Interviewer: The target is the phage-derived Gp49-like protein DUF891 from Sphingobacteriaceae.

Target sequence: MNFSLNKVVRLSGNEASVYAVTLEGQPTSVFDDFLAEYQEDYHDEVKDIVTRLRVIGHKTGAREQYFKPYEGKYGDLVCALYDDPDKKLRLYCVRFGGDCVILGGGGPKSKSIRAWQEDDNLREQAERMITVAKKIHARFKEGDLKWDAGFKDMIGNLTFLEEDDE

Starting minibinder: MRIELSARDPDDLAREIDRAVDEFIRRNGLGRLSASQLRDFFYALANRAQRVFAAGDGFSADDVRRLNRYIFDNYERYDDERRRRR

This is the structural model for those sequences.
Amino acid sequence: MNFSLNKVVRLSGNEASVYAVTLEGQPTSVFDDFLAEYQEDYHDEVKDIVTRLRVIGHKTGAREQYFKPYEGKYGDLVCALYDDPDKKLRLYCVRFGGDCVILGGGGPKSKSIRAWQEDDNLREQAERMITVAKKIHARFKEGDLKWDAGFKDMIGNLTFLEEDDE
Amino acid sequence: MRIELSARDPDDLAREIDRAVDEFIRRNGLGRLSASQLRDFFYALANRAQRVFAAGDGFSADDVRRLNRYIFDNYERYDDERRRRR
Repeated sequence: MNFSLNKVVRLSGNEASVYAVTLEGQPTSVFDDFLAEYQEDYHDEVKDIVTRLRVIGHKTGAREQYFKPYEGKYGDLVCALYDDPDKKLRLYCVRFGGDCVILGGGGPKSKSIRAWQEDDNLREQAERMITVAKKIHARFKEGDLKWDAGFKDMIGNLTFLEEDDE
Repeated sequence: MRIELSARDPDDLAREIDRAVDEFIRRNGLGRLSASQLRDFFYALANRAQRVFAAGDGFSADDVRRLNRYIFDNYERYDDERRRRR
């Protein structure tokens, strides 16, 4: 999977940086596609998500209580924003402390009383973000990616090609 | 948490890294740490080491890469051990 990380300038502020994943060949980020897909049918939910992300970047940072760890076979590399039982959408992210959030995609979740970890769309979105998290980690480990002094900007190559990791 | 690294050469810095890691684990208890708490500590440690590399002239490019990898090797090892204790 080839992708790049792009800073979302309007959501990034003094309290946290916000990045989004853009898949190779796509004109918009996975997060932009998530917003566009659900804007009509889940308007209030999308508005609430964007509002929370603005608060994260500009007011509070990425407080741990805004996110739930992703549970299941994909481990705890990924977390979910907006995943309270009464919310209709889930957005998968990678969080680095309170200082940085990498936005993926998400989608509707069942209102069933049981957790539905087998939803094909949500599983696919989570699996993508696990891959993204693993590739970011490897690049930090090799020293080819690092944080700036304020922990707000990643310095280095933000384009990830499959051949880099094979 | 407050991470202090001040070493002027690679061997002293490696010892400071070991001490910082040992103290963090001892104070918090590996079985009580979440995955994100462990990750956040090690990424902060790596960033502090980068500041020492930039401020000093006692570190070759190979030293920088080796010590950075050493930090992340420690993270991976403790994360594996943390999962085993659950």

Designer: Every structure and outcome here reflects a computed view of the interface, not a laboratory measurement.

Interviewer: What do the binder edits R39N, A44Y and F72Y do?

Designer: Predicted binding is reduced. N39 rests against target L77, giving up arginine's contacts with target R95 and F96. Y44 reaches target G97 and G98, and Y72 keeps phenylalanine's partners, but binder Q50 leaves target K146. The lost contacts may outweigh the new ones.

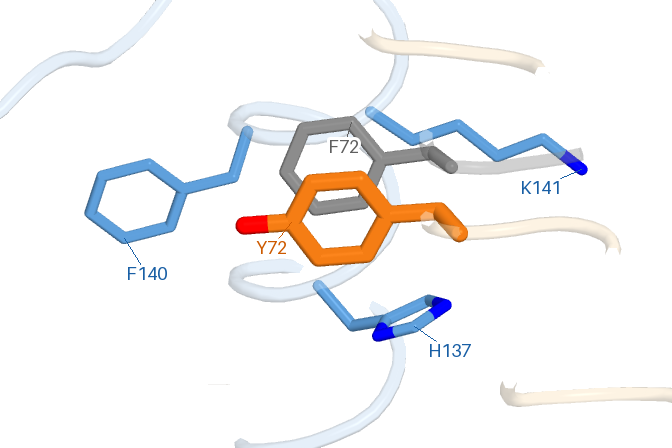
F72Y beside target H137, F140 and K141, with the old side chain gray, the new one orange and target residues blue. Dashes in these pictures mark polar contacts in a single prediction; the text follows the consensus of the predictions, so the two can differ.

Interviewer: And F72Y with N47R and R65K?

Designer: This mutant ranks worse than the start. R47 keeps target F151, adds packing against target W147 and forms a salt bridge with target D99. The other two positions keep their partners, so the contacts don't explain the loss.

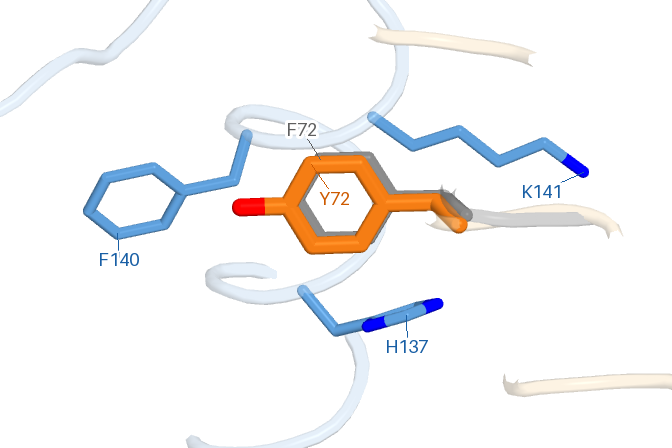
F72Y with target H137, F140 and K141.

Interviewer: What about R39Y, A44V and R69M?

Designer: There is a large predicted loss, and the binder cannot be placed reliably. Removing both arginines may cost too much: R39 hydrogen-bonds to the backbone of target R95, and R69 pairs with target E142.

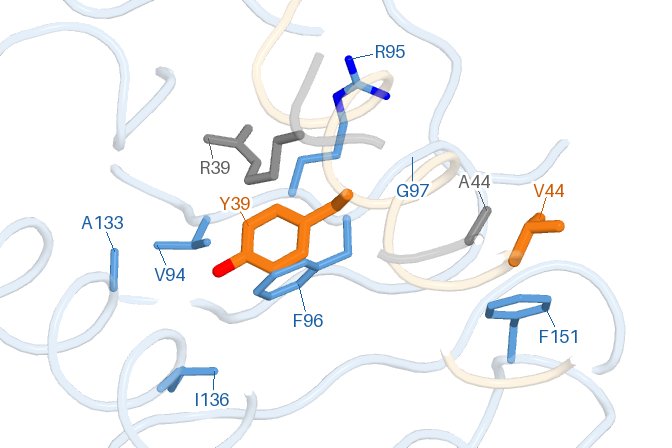
R39Y and A44V laid onto the earlier pose, near target R95, F96, G97 and F151.

Interviewer: How do A35Y, Y75K and E76F fare?

Designer: They rank far worse, with no dependable pose. In the starting design, Y75 and E76 both meet target H137, and E76 pairs with target K141. Phenylalanine cannot supply that charge, which may contribute.

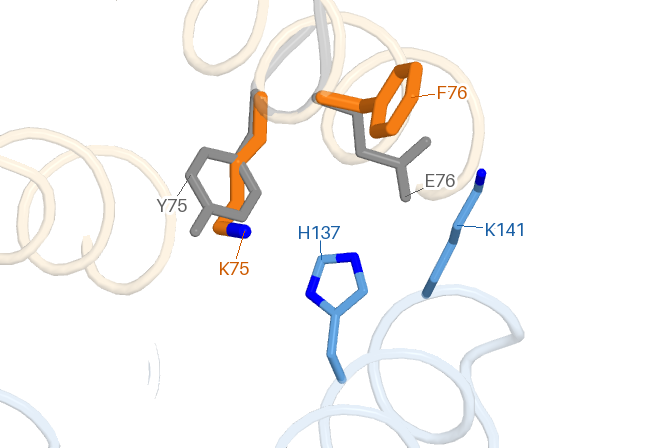
E76F and Y75K overlaid on the earlier pose, with target H137 and K141.

Interviewer: Suppose the edits are R51E, R65K and F72Y.

Designer: Predicted affinity is lower. R51 donates a hydrogen bond to the backbone of target A149, whereas glutamate only grazes that loop. Positions 65 and 72 keep their contacts, so the missing bond is a plausible cause.

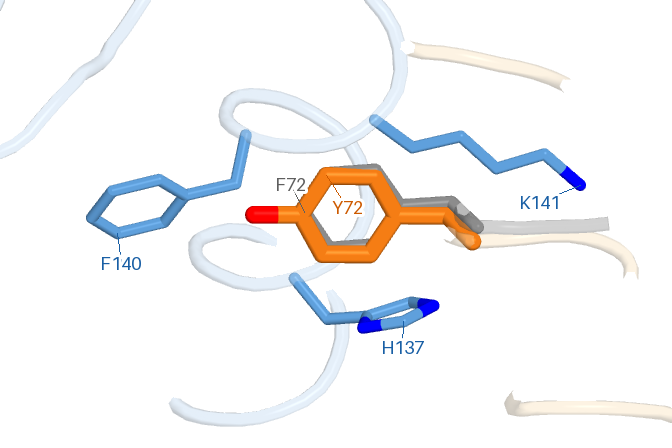
F72Y next to target H137, F140 and K141.

Interviewer: What comes of A35R, A44F and Y75T?

Designer: Predicted binding is sharply reduced. R35 gains a salt bridge with target D76, and F44 lies against target F151. However, the shorter T75 loses target H137, and binder E76 lets go of target H137 and K141, suggesting that the hold on this target helix matters more.

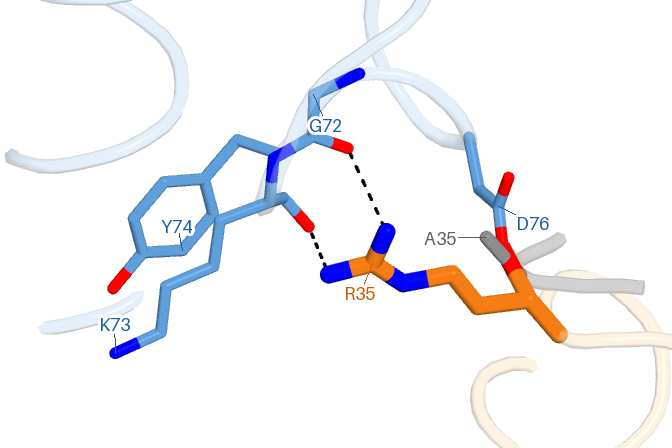
A35R with target K73 and D76.

Interviewer: And A35G, R65Q and F72L?

Designer: The mutant ranks far worse. G35 hardly reaches target D76, Q65 stays peripheral, and binder R69 loses its salt bridge to target E142. L72 keeps the same neighbours, but may cover them less well than a ring, and glycine may weaken the binder's helix.

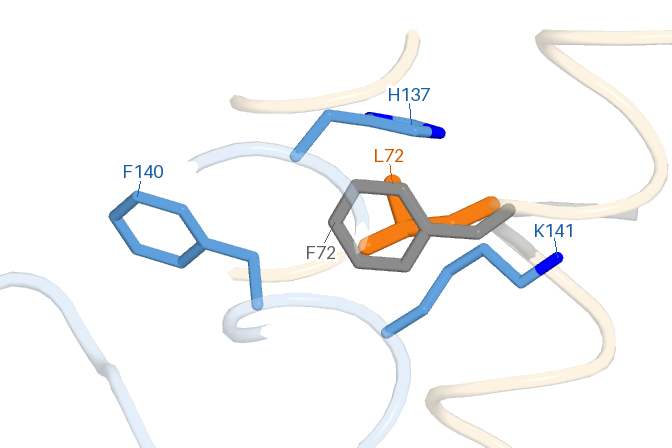
F72L against target H137, F140 and K141.

Interviewer: What happens with A44V, Q50D and R65L?

Designer: Predicted affinity is much lower, and the placement is uncertain. A44 and R65 scarcely meet the target, while Q50 leans on target K146. Valine and aspartate both suit helices poorly, which is one possible reason.

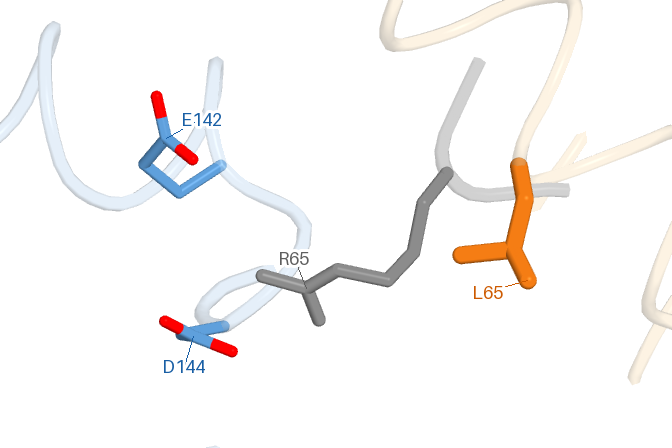
R65L superimposed on the earlier pose, near target E142 and D144.

Interviewer: How about D40K, N68Y and R69S?

Designer: That gives a large predicted loss. K40 drops the hydrogen bond to target G97, and Y68 trades bonds to the backbone of target F140 and K141 for contact with G143. S69 no longer pairs with target E142. Together, these missing polar links probably account for it.

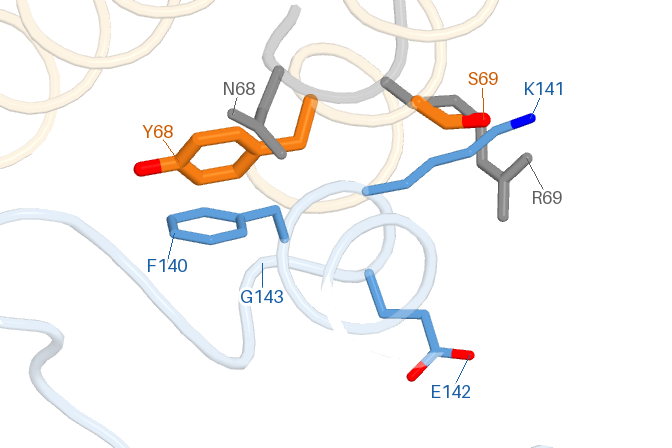
N68Y and R69S beside target F140, K141, E142 and G143.

Interviewer: What do Q50L, R69I and Y75W give?

Designer: They rank far worse, so the start remains the best design so far. L50 still touches target K146, and W75 adds target L77 to its contact with H137. I69 loses the salt bridge with target E142, and the extra packing apparently cannot compensate.

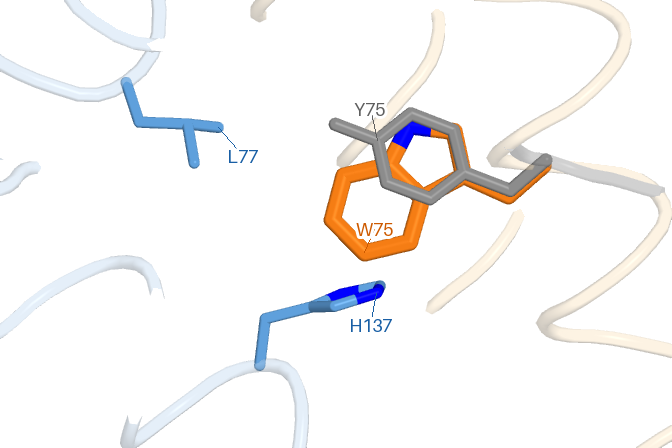
Y75W with target L77 and H137.

Interviewer: And R39N, A44Y and R51Q?

Designer: Predicted binding is improved, and all three edits carry forward. N39 exchanges target R95 and F96 for packing against L77 and a hydrogen bond to the G97 backbone. Y44 meets target F151, which alanine hardly reaches, and Q51 rests on target A149 instead of bonding to it. Binder N47 gains a bond to the backbone of target D148 and binder R83 pairs with target D76, though binder D40 loses its bond to target G97. The first mutant shares R39N and A44Y, so their value seems to depend on the accompanying edit.

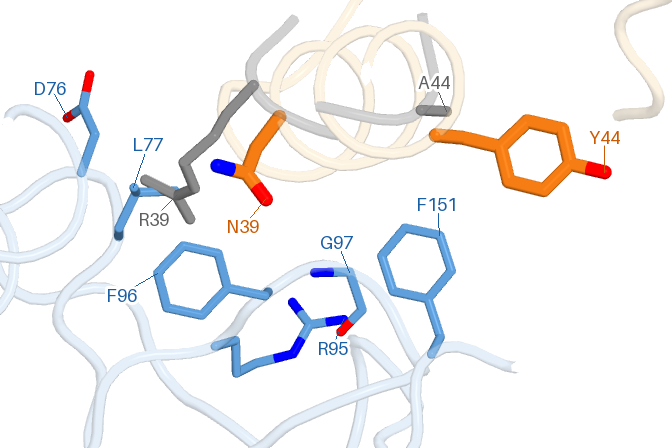
R39N and A44Y among target L77, R95, F96, G97 and F151.

Interviewer: On that design, what do N47H, R65K and F72Y do?

Designer: Predicted affinity is far lower. H47 keeps target F151 but lacks asparagine's hydrogen bonds to the backbone of target W147 and D148, which may loosen the hold on that loop. K65 and Y72 change few contacts, while binder Y43 moves from target F140 to D99 and binder Y44 leaves target F151.

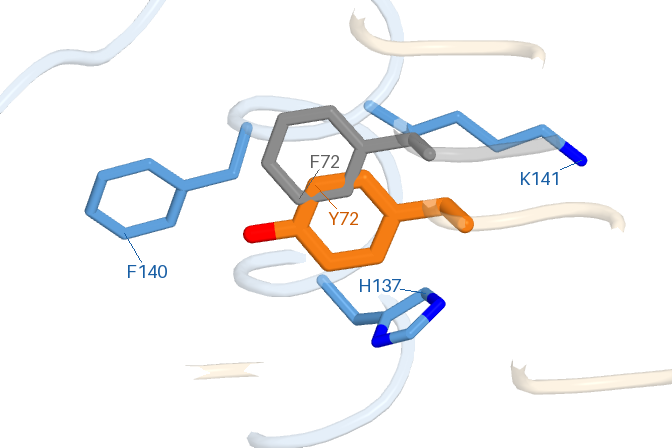
F72Y alongside target H137, F140 and K141.

Interviewer: What about Y43V, Y75F and D79R?

Designer: This ranks far worse than the best design so far, and no pose is convincing. D79R removes a negative charge near target D76, and F75 keeps a ring. I suspect V43, which is too short to replace tyrosine's packing against target F96 and F140 and cannot hydrogen-bond to H137.

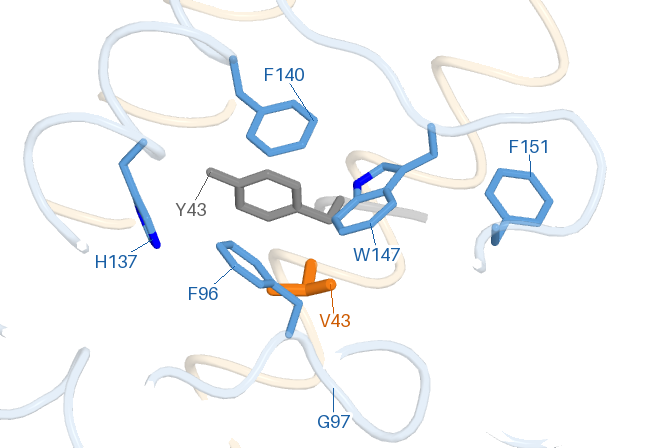
Y43V amid target F96, H137, F140 and W147.

Interviewer: And S36P, N68M and R69V?

Designer: The predicted loss is large, and the binder shifts. P36 loses serine's hydrogen bond to target R95, M68 makes no lasting contact, and V69 cannot pair with target E142. Binder N39, Y44 and N47 lose contacts too, perhaps because of the shift.

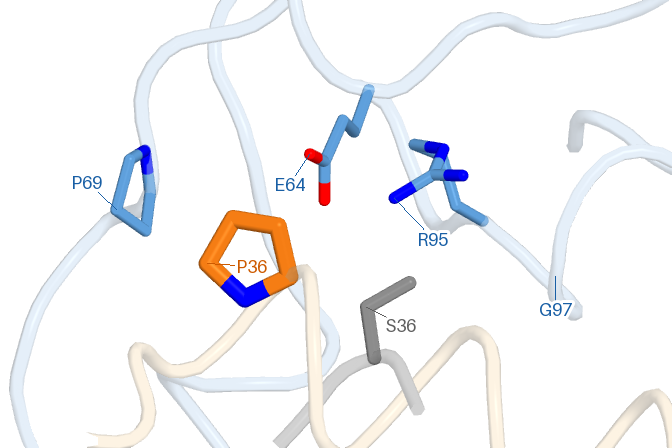
S36P near target E64, P69, R95 and G97.

Interviewer: How do R69A, F72P and E76F compare?

Designer: Predicted binding is greatly reduced, with no trustworthy placement. All three original side chains engage the target helix around K141. The edits remove two salt bridges there, and proline probably distorts the binder's third helix.

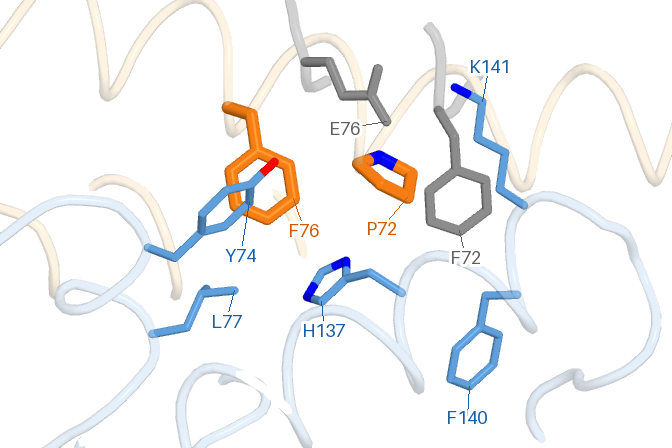
E76F and F72P with target H137, F140 and K141.

Interviewer: What follows from N47R, F72Y and Y75Q?

Designer: A predicted gain, making this the best design so far. R47 replaces asparagine's backbone bonds with a salt bridge to target D99, still touching F151. Y72 keeps its partners, while Q75 only brushes target H137. Binder Y43 again moves from target F140 to D99, binder Y44 leaves target F151, and binder N39 trades target L77 for the D76 backbone. Pairing with D99 may help, but N47R and F72Y also appear together in an earlier loss, so no single edit earns the credit.

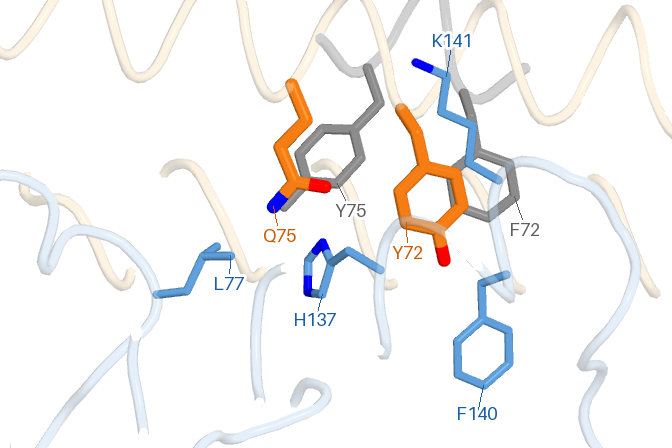
F72Y and Y75Q beside target L77, H137, F140 and K141.

Interviewer: From there, what about N39Y, R47K and Y72R?

Designer: The mutant ranks far worse. K47 preserves the salt bridge with target D99, but Y39 swaps a hydrogen bond to target D76 for packing. R72 loses target H137 and F140, and binder R69 parts from target E142. That fits a preference for a ring at binder position 72.

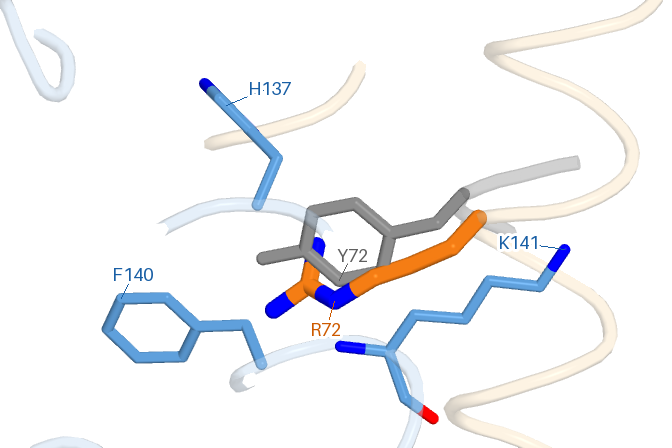
Y72R with target H137, F140 and K141.

Interviewer: And N39A, Y44I and R47E?

Designer: Predicted affinity is much lower, and the pose is unresolved. A39 and I44 cannot make their predecessors' hydrogen bonds to the backbone of target D76 and G98. E47 would also face target D99 with the same charge, probably repelling it.

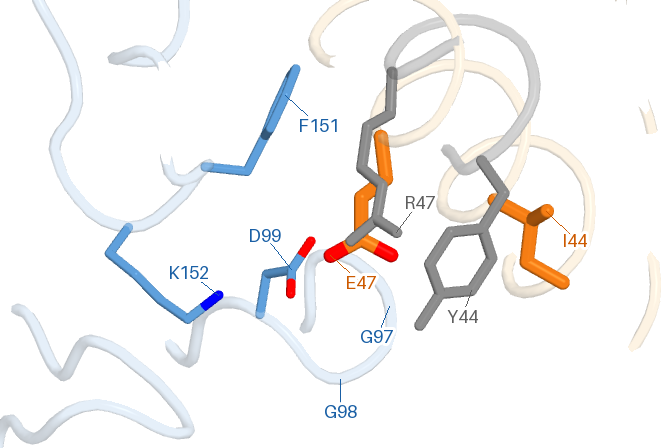
R47E and Y44I laid onto the earlier pose, near target G97, G98, D99 and F151.

Interviewer: Which design is best overall?

Designer: The one carrying R39N, A44Y, N47R, R51Q, F72Y and Y75Q. It ranks far better than the start, and its interface is predicted with confidence.

Its sequence: MRIELSARDPDDLAREIDRAVDEFIRRNGLGRLSASQLNDFFYYLARRAQQVFAAGDGFSADDVRRLNRYIYDNQERYDDERRRRR

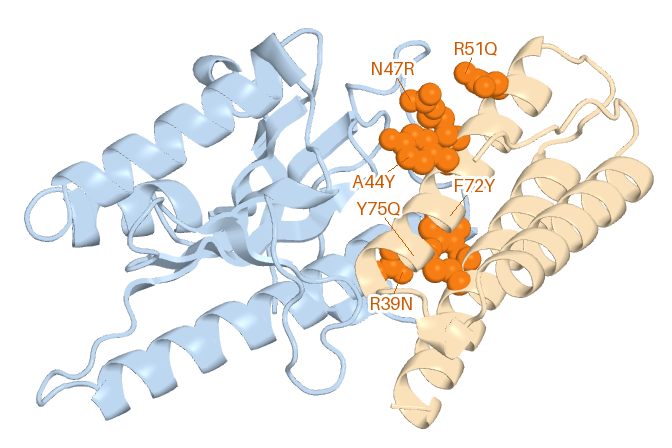
The whole final complex, with the target pale blue, the binder pale orange and side chains that differ from the start as orange spheres.

Interviewer: What does this target want from a binder?

Designer: The edits come in groups, so individual preferences are inferences. On the binder's second helix, the predictions favor tyrosines at 43 and 44 against the target's F96 to D99 stretch, and arginine at 47 to pair with D99. Neutral polar side chains suit the nearby loops: asparagine at 39 by target D76, and glutamines at 50 and 51 by target F151.

On the third helix, they favor an aromatic ring at 72 against target H137, F140 and K141, supported by complementary charges: R69 for target E142, D73 for target K141, and R82 and R83 for target D76.

They disfavor mutants that replace binder A35, N68 or R69, remove the ring at 43 or 72, put an acid at 47, or bring proline into these helices. Added bulk does not appear to make up for lost hydrogen bonds and salt bridges.